# Tuning a nanobody against the ribonuclease VapC

The nanobody covers a patch of the bacterial ribonuclease VapC made of helices and loops, where hydrophobic side chains lie among arginines and aspartates.

Target sequence: MILCDTSAWIEHFRGADSALADEVADGLRHGLLIVGDLILVEVLQGIRIDAQRRRVAQIMADCRNEPLCGTDMAHLAAANYRALRQRGITVRGTIDVIIASWCIRYEVKLLHNDREFWAMEAALGLNRY

Starting nanobody: EVQLVESGGGVVQPGRSLRLSCAASGFDFSGYNMHWVRQAPGKGLEWIGNIGILGNTYYNPSLKSLVTISRDDSTNTLYLQMNSLRAEDTAIYYCARDNYYSRRNSASGFAYWGKGTLVTVSS

Here is the predicted structure of the unmutated complex.
Amino acid sequence: MILCDTSAWIEHFRGADSALADEVADGLRHGLLIVGDLILVEVLQGIRIDAQRRRVAQIMADCRNEPLCGTDMAHLAAANYRALRQRGITVRGTIDVIIASWCIRYEVKLLHNDREFWAMEAALGLNRY
Amino acid sequence: EVQLVESGGGVVQPGRSLRLSCAASGFDFSGYNMHWVRQAPGKGLEWIGNIGILGNTYYNPSLKSLVTISRDDSTNTLYLQMNSLRAEDTAIYYCARDNYYSRRNSASGFAYWGKGTLVTVSS
């Protein structure tokens, strides 16, 4: 099972001709994708047209859906954030650290191509799919 | 039932422009990525490009300078604008609906296609 990041979902729904979008399509076909609740927020909030948002929500609802936070994950994400800062690594968003922490905790690979996560791969052991 | 009907084909001289239309019915058009595909006589299917539900367009690199895809969700219509037509652009042109489970720059694997419209470029 693979957690699919926001930018990968968006690239897929745009119909982009890219390896990342192809990997999302392949994951959908084989039932490999997990939808994180915070990722669902980020995807849906960016879609203004109701028919488009409904279709995207339908496709994502057919995947396995998981909550990414909660009290235990909040503590782990905060610890990971501080570890990144102690190593001089700047992360711009709390949501990205929560996503990475969830993937590390549950040994799930993250499908992305985002510089924010590259630093966490090296520093925290986040596995990229 | 899902229906896709292409129109606007015909005989045109080289160097001219042509706009094709695809009328869609039987589904929520604005919720689907849509594609244009063509097949020249005796050749395989060639993907021209797509337009996504978020409005982005992507084109076959060999055709990018010659074509523009647009959509009008209020009339459920997909468009293909072709400029500076050449004899090698002679083909049957199809519109197709994306199924989201296949590679999107593939000319095959779509479940719903139109009947096609013939464009002949000849002097």

All structures and outcomes here are computed predictions, unverified by measurement. Residues are numbered sequentially along each chain, not by an antibody scheme. Every substitution is in the binder, whose recognition loops are CDR1, CDR2 and CDR3.

## Variant 1

In CDR3, aspartate 98 to serine with arginine 103 to asparagine: is predicted binding stronger, weaker or unchanged?

Result: Much stronger, and both substitutions are kept.

Binder Arg103 formed a salt bridge with target Asp22. Asn103 instead lies against target Gly15 and Ala16 and hydrogen-bonds to the backbone of His12 and Ala16. The pose shifts, and binder Ile53 trades a hydrogen bond to target Gln52 for one to the Phe13 backbone. A short amide plausibly suits this loop, although position 98, with no steady contact before or after, may also contribute.

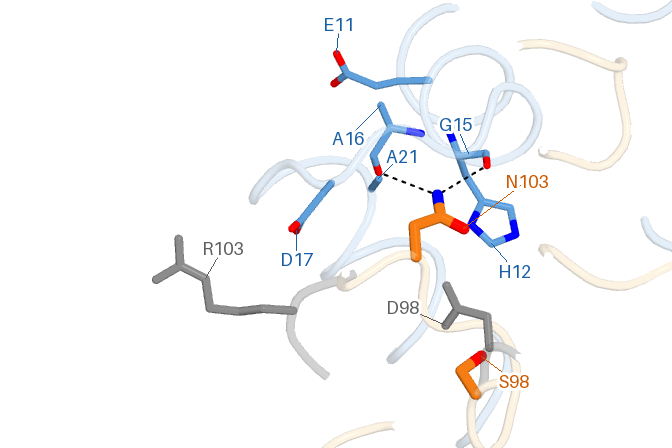
Arginine 103 to asparagine and aspartate 98 to serine near target His12, Gly15 and Ala16, with the old binder laid onto the new pose (old side chains gray, new orange, target blue). In every panel, a dashed line is a polar contact in that particular model; a bond that most other predictions lack is treated as absent in the text.

## Variant 2

Do arginine 104 to lysine and alanine 107 to proline, in CDR3, compromise predicted recognition?

Result: No, recognition is about the same. Neither is kept.

Lys104 still touches target Asp22 but loses the arginine's salt bridge. Binder position 107 makes no lasting contact either way.

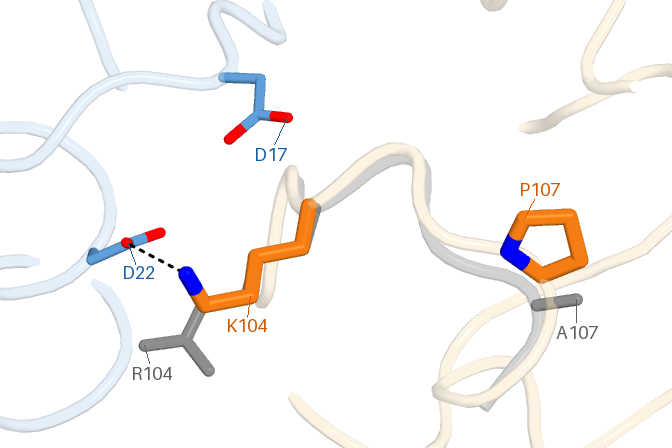
Arginine 104 to lysine and alanine 107 to proline, with target Asp17 and Asp22.

## Variant 3

Is a variant with phenylalanine 29 to isoleucine, asparagine 56 to aspartate and arginine 104 to lysine predicted to bind more strongly or weakly than the best design so far?

Result: Neither. It is about on par and is set aside.

In CDR2, Asp56 adds a salt bridge to target Arg14. Binder Lys104 keeps the bridge to target Asp22, and CDR1 position 29 stays off the interface. Binder Asp28 loses its bridge to target Arg55, so gains and losses may cancel.

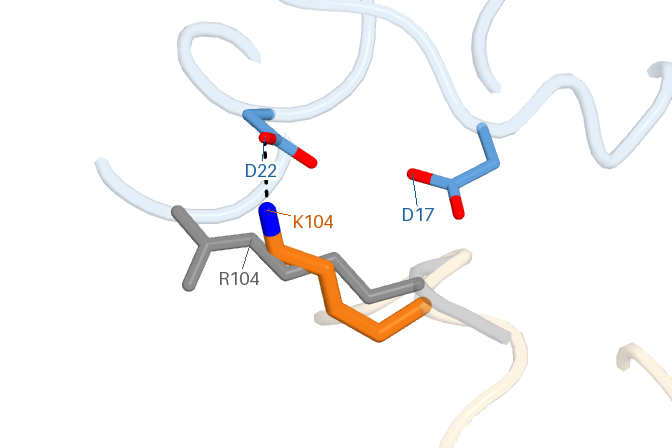
Arginine 104 to lysine, with target Asp17 and Asp22.

## Variant 4

Do tyrosine 100 to proline, arginine 104 to lysine and asparagine 105 to arginine, all in CDR3, reduce the predicted hold?

Result: Yes, greatly.

Pro100 loses the tyrosine's contact with target Arg29, and binder Lys104 only grazes target Asp22. Binder Arg105 replaces hydrogen bonds to target Asp17 with a salt bridge, which apparently cannot compensate.

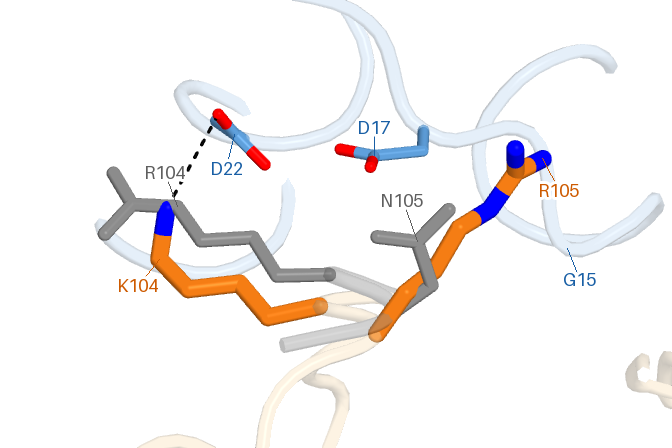
Asparagine 105 to arginine and arginine 104 to lysine, with target Asp17 and Asp22.

## Variant 5

Can glycine 31 to phenylalanine, leucine 54 to isoleucine and tyrosine 58 to alanine be expected to out-bind the best design so far?

Result: No, the variant falls far short.

In CDR2, Leu54 nestled against target Phe13, Ile47 and Gln52, while binder Tyr58 covered target Gly15 and Ala16. In CDR1, Gly31 skimmed target Arg55. The variant cannot be placed reliably, so its contacts cannot identify the cause.

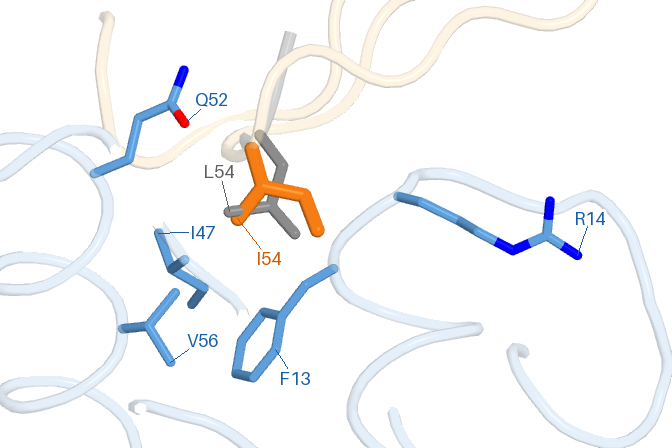
Leucine 54 to isoleucine, with target Phe13, Ile47 and Gln52.

## Variant 6

Phenylalanine 29 to valine, asparagine 105 to proline and glycine 109 to tyrosine: is predicted binding stronger, weaker or unchanged?

Result: Stronger, and all three are carried forward.

Pro105 rests against target Asp17, giving up the asparagine's hydrogen bonds, while binder positions 29 and 109 make no steady contact. Binder Gly31 gains a backbone hydrogen bond to target Arg55, which loses its bridge to binder Asp28, and binder Leu54 reaches target Arg14. Proline might stiffen CDR3, but no substitution can be credited alone.

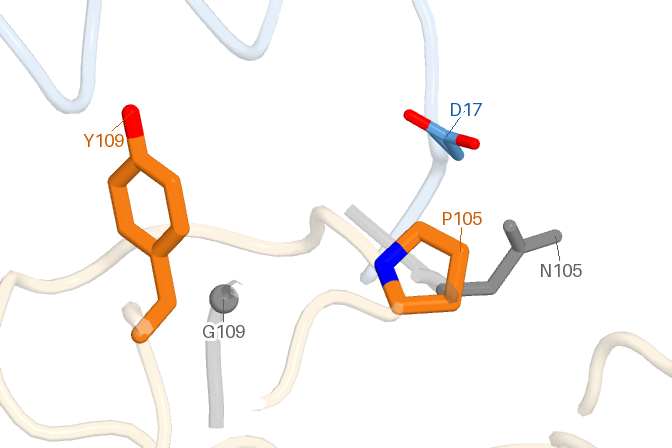
Asparagine 105 to proline and glycine 109 to tyrosine, with target Asp17.

## Variant 7

Do glycine 55 to leucine and asparagine 103 to tyrosine compromise predicted recognition?

Result: Yes, severely.

Tyr103 spreads across the target loop toward Asp22 and hydrogen-bonds to the Ser18 backbone, but loses the bonds to His12 and Ala16. CDR2 position 55 only brushes target Gln52 either way. The asparagine's particular hydrogen bonds may matter more than broad coverage.

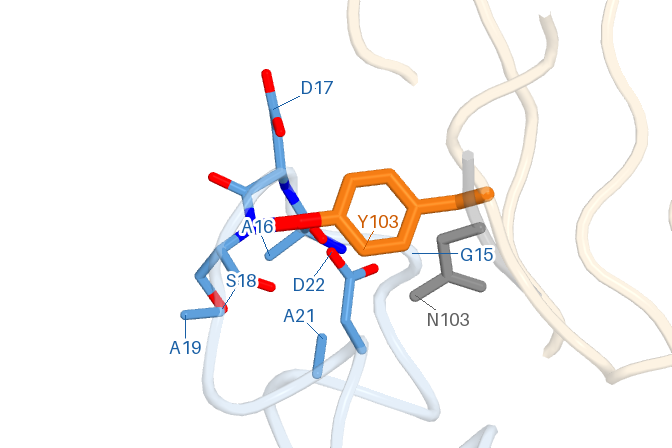
Asparagine 103 to tyrosine, with target Gly15, Ala16, Ser18 and Asp22.

## Variant 8

With asparagine 33 to glutamate, leucine 54 to arginine and asparagine 56 to isoleucine, is the binder predicted to be stronger or weaker?

Result: Much weaker.

No dependable pose emerges. Previously, binder Asn33 grazed target Gly15, and binder Asn56 leaned on target Arg14. Arginine at binder position 54 would bring charge beside hydrophobic target Phe13 and Ile47 and the positive Arg14, one plausible difficulty.

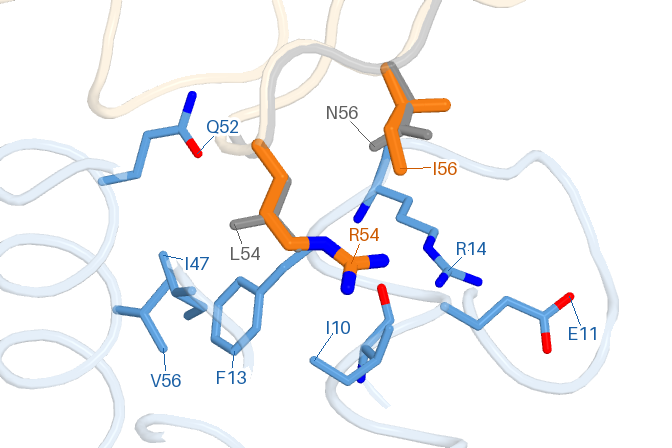
Leucine 54 to arginine and asparagine 56 to isoleucine, laid onto the earlier pose near target Phe13, Arg14 and Ile47.

## Variant 9

Do glycine 52 to glutamate, leucine 54 to valine and serine 102 to isoleucine loosen the modelled hold?

Result: Yes, by a wide margin.

The new placement is uncertain. Binder Gly52 lightly touched target Phe13 through Gly15, where glutamate may not fit, and valine may lack the leucine's reach toward target Ile47. Binder Ser102 had only glancing contact with target Asp22 and Ala25.

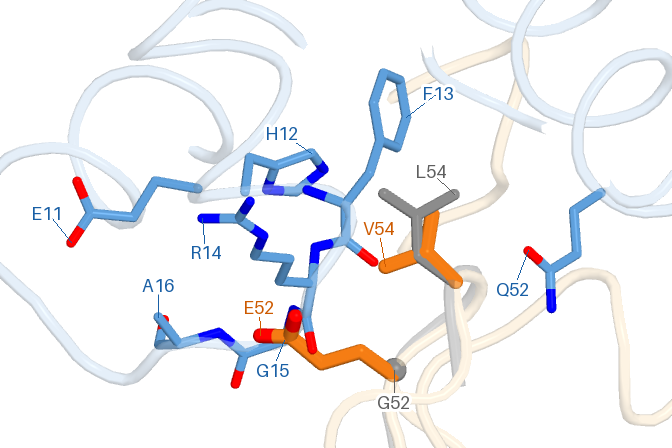
Leucine 54 to valine and glycine 52 to glutamate, laid onto the earlier pose near target Phe13, Arg14 and Gly15.

## Variant 10

Can asparagine 56 to aspartate, asparagine 103 to serine and proline 105 to arginine beat the best design so far in predicted binding?

Result: No, the variant falls short.

Binder Asp56 and Arg105 add salt bridges to target Arg14 and Asp17, respectively. Binder Ser103 hydrogen-bonds to target Ala16 and Asp22 but loses the His12 backbone, a loss that may outweigh the new charge pairs.

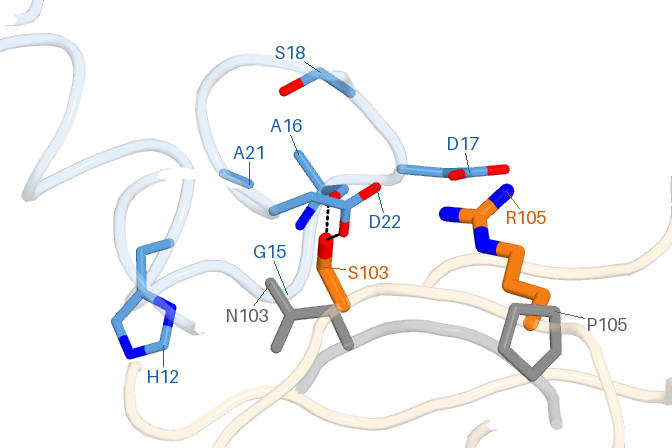
Asparagine 103 to serine and proline 105 to arginine, with target His12, Ala16, Asp17 and Asp22.

## Variant 11

Asparagine 56 to glutamine with tyrosine 100 to tryptophan: is predicted binding stronger, weaker or unchanged?

Result: Much weaker.

Gln56 preserves contact with target Arg14. Binder Trp100 loses target Arg29, which binder Tyr101 now touches instead. The larger ring may fit poorly, though its effect is not isolated.

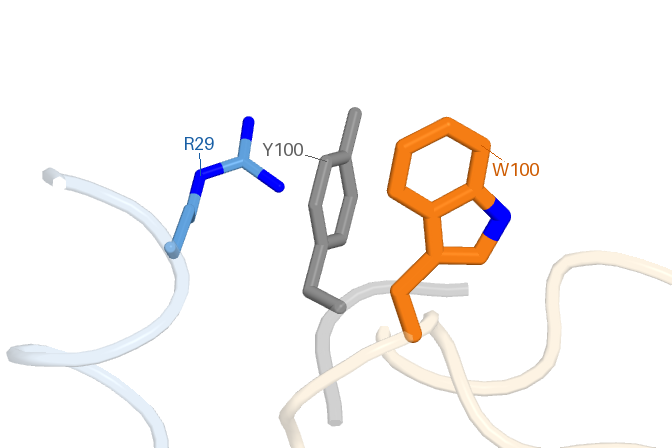
Tyrosine 100 to tryptophan, with target Arg29.

## Variant 12

Do isoleucine 53 to phenylalanine, tyrosine 100 to lysine and tyrosine 101 to glutamine compromise predicted recognition?

Result: Yes, badly.

The variant finds no convincing position. Binder Ile53 had met target Phe13, and the tyrosines covered target Ala25, Leu28 and Arg29. Crowding by phenylalanine, repulsion between lysine and Arg29, and lost aromatic packing are all possible causes.

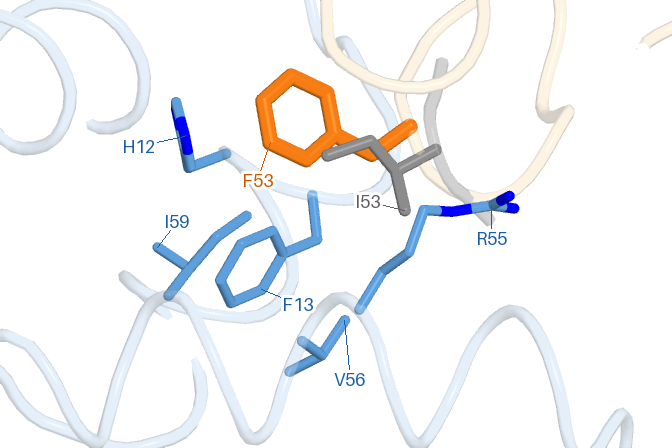
Isoleucine 53 to phenylalanine, with target Phe13, Arg55, Val56 and Ile59.

## Variant 13

With leucine 54 to threonine and glycine 55 to arginine, is the binder predicted to be stronger or weaker?

Result: Far weaker.

No trustworthy pose is found. Small, polar threonine may fail to replace leucine against target Phe13, Arg14 and Ile47. Arginine could also distort CDR2 where glycine skimmed target Gln52.

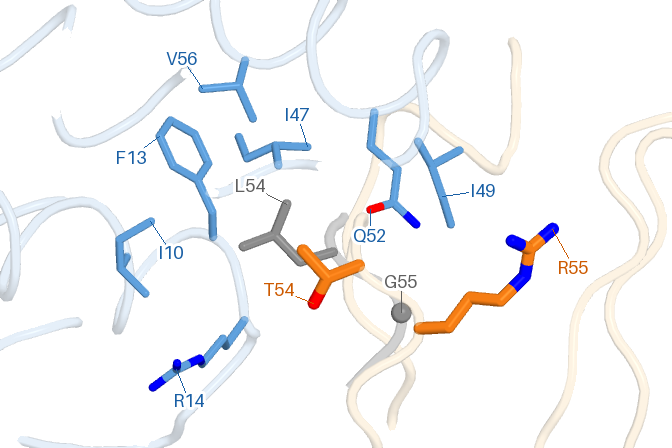
Leucine 54 to threonine and glycine 55 to arginine, laid onto the earlier pose near target Phe13, Ile47 and Gln52.

## Variant 14

Do asparagine 99 to alanine, tyrosine 100 to glutamate and arginine 104 to lysine reduce the predicted hold?

Result: No, the hold becomes firmer. All three are kept.

Glu100 retains the tyrosine's contact with target Arg29 and adds a salt bridge and a backbone hydrogen bond to it. Binder Lys104 maintains the bridge to target Asp22, and binder position 99 remains without steady contact. The new charge pair is a likely explanation, though it is not tested alone.

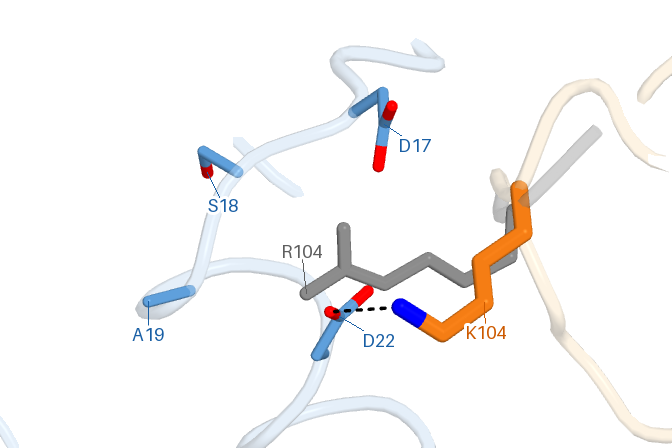
Arginine 104 to lysine, with target Asp17, Ser18 and Asp22.

## Variant 15

Can tyrosine 58 to leucine, tyrosine 101 to asparagine and serine 102 to tyrosine be expected to out-bind the best design so far?

Result: No, the variant falls far behind.

Binder position 58 moves from target Gly15 and Ala16 to Asp17. Binder Asn101 loses the ring's packing against target Ala25 and Leu28, and binder Glu100 loses its bonds to target Arg29. New contacts from binder Tyr102 to target Ala25 and Asp26 seem insufficient repayment.

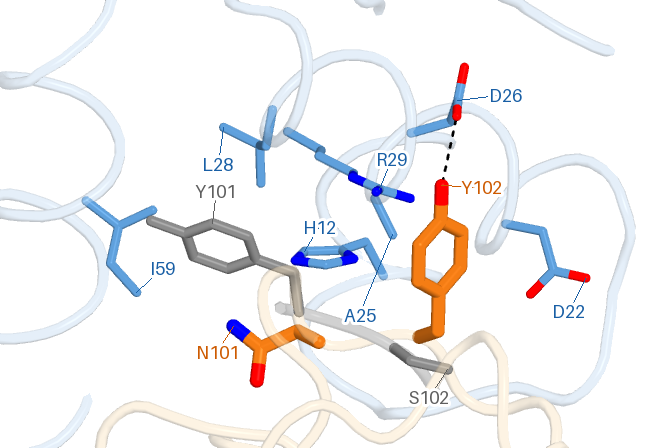
Tyrosine 101 to asparagine and serine 102 to tyrosine, with target Ala25, Asp26, Leu28 and Arg29.

## Variant 16

Asparagine 56 to aspartate with asparagine 103 to serine: is predicted binding stronger, weaker or unchanged?

Result: Much weaker.

Ser103 loses the hydrogen bonds to target His12 and Ala16, and binder Asp56 touches target Arg14 without forming a salt bridge. As in variant 10, serine appears too short to do the asparagine's whole job.

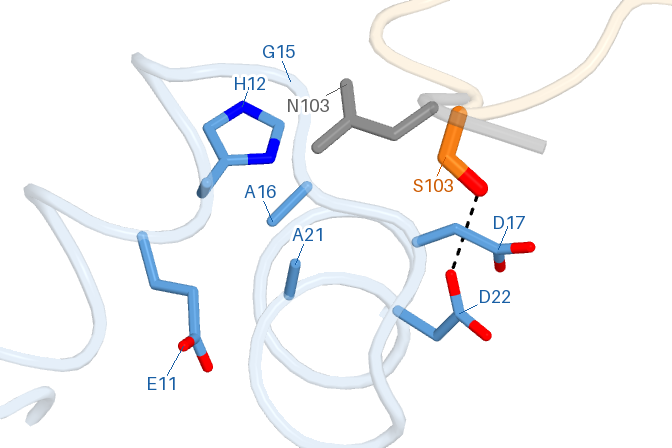
Asparagine 103 to serine, with target His12, Gly15 and Ala16.

## Variant 17

Do tyrosine 101 to isoleucine, serine 102 to histidine and lysine 104 to valine compromise predicted recognition?

Result: Yes, greatly.

Ile101 meets target Arg29 instead of Ala25 and Leu28. Binder Val104 cannot form the salt bridge to target Asp22, and binder His102, like the serine, makes only faint contact. Both lost packing and lost charge may contribute.

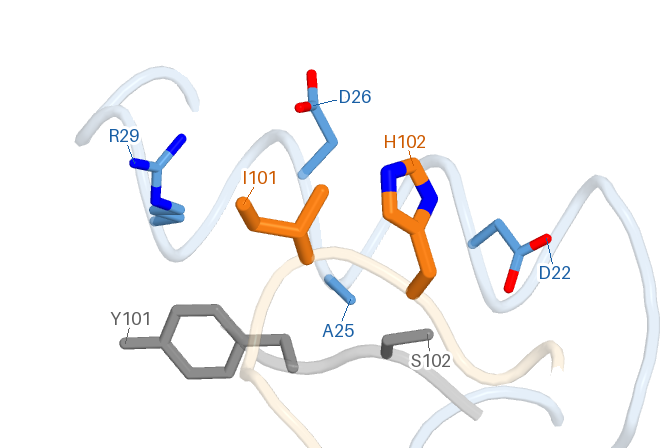
Tyrosine 101 to isoleucine and serine 102 to histidine near target Asp22, Ala25 and Arg29, with the old binder laid onto the new pose.

## What this target wants from a binder

The overall best is variant 14, which inherits the substitutions of variants 1 and 6 and is predicted to bind far better than the start.

Final sequence: EVQLVESGGGVVQPGRSLRLSCAASGFDVSGYNMHWVRQAPGKGLEWIGNIGILGNTYYNPSLKSLVTISRDDSTNTLYLQMNSLRAEDTAIYYCARSAEYSNKPSASYFAYWGKGTLVTVSS

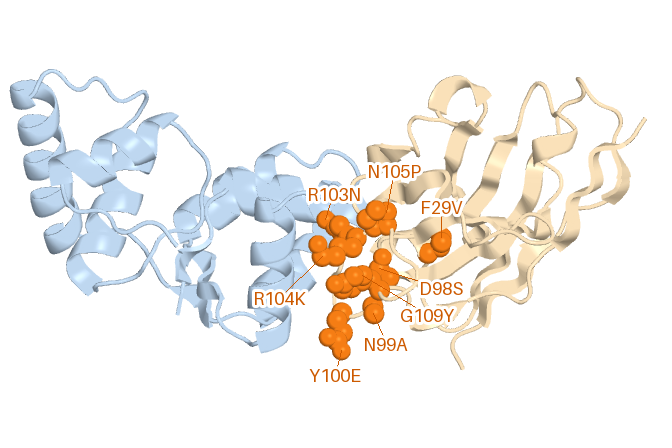
The whole final complex, with the target pale blue, the binder pale orange and side chains that differ from the start as orange spheres.

Because substitutions came in groups, preferences at single positions are inferences. In CDR2, the predictions favor hydrophobic Ile53 and Leu54, whose backbones bond to target Phe13, with the leucine also touching target Arg14 and Ile47. They also favor aromatic Tyr58 over target Gly15 and Ala16.

In CDR3, they favor glutamate at 100 facing target Arg29, tyrosine at 101 against target Ala25 and Leu28, and asparagine at 103 bonding to the backbone of target His12 and Ala16. Either lysine or arginine at 104 can pair with target Asp22, and proline at 105 fits beside target Asp17.

The predictions disfavor variants that replace binder Leu54, Tyr58, Tyr101 or Asn103, add bulk at binder glycines 31, 52 or 55, or pull position 100 away from target Arg29. Extra salt bridges do not appear to repay the loss of well-placed packing and backbone hydrogen bonds.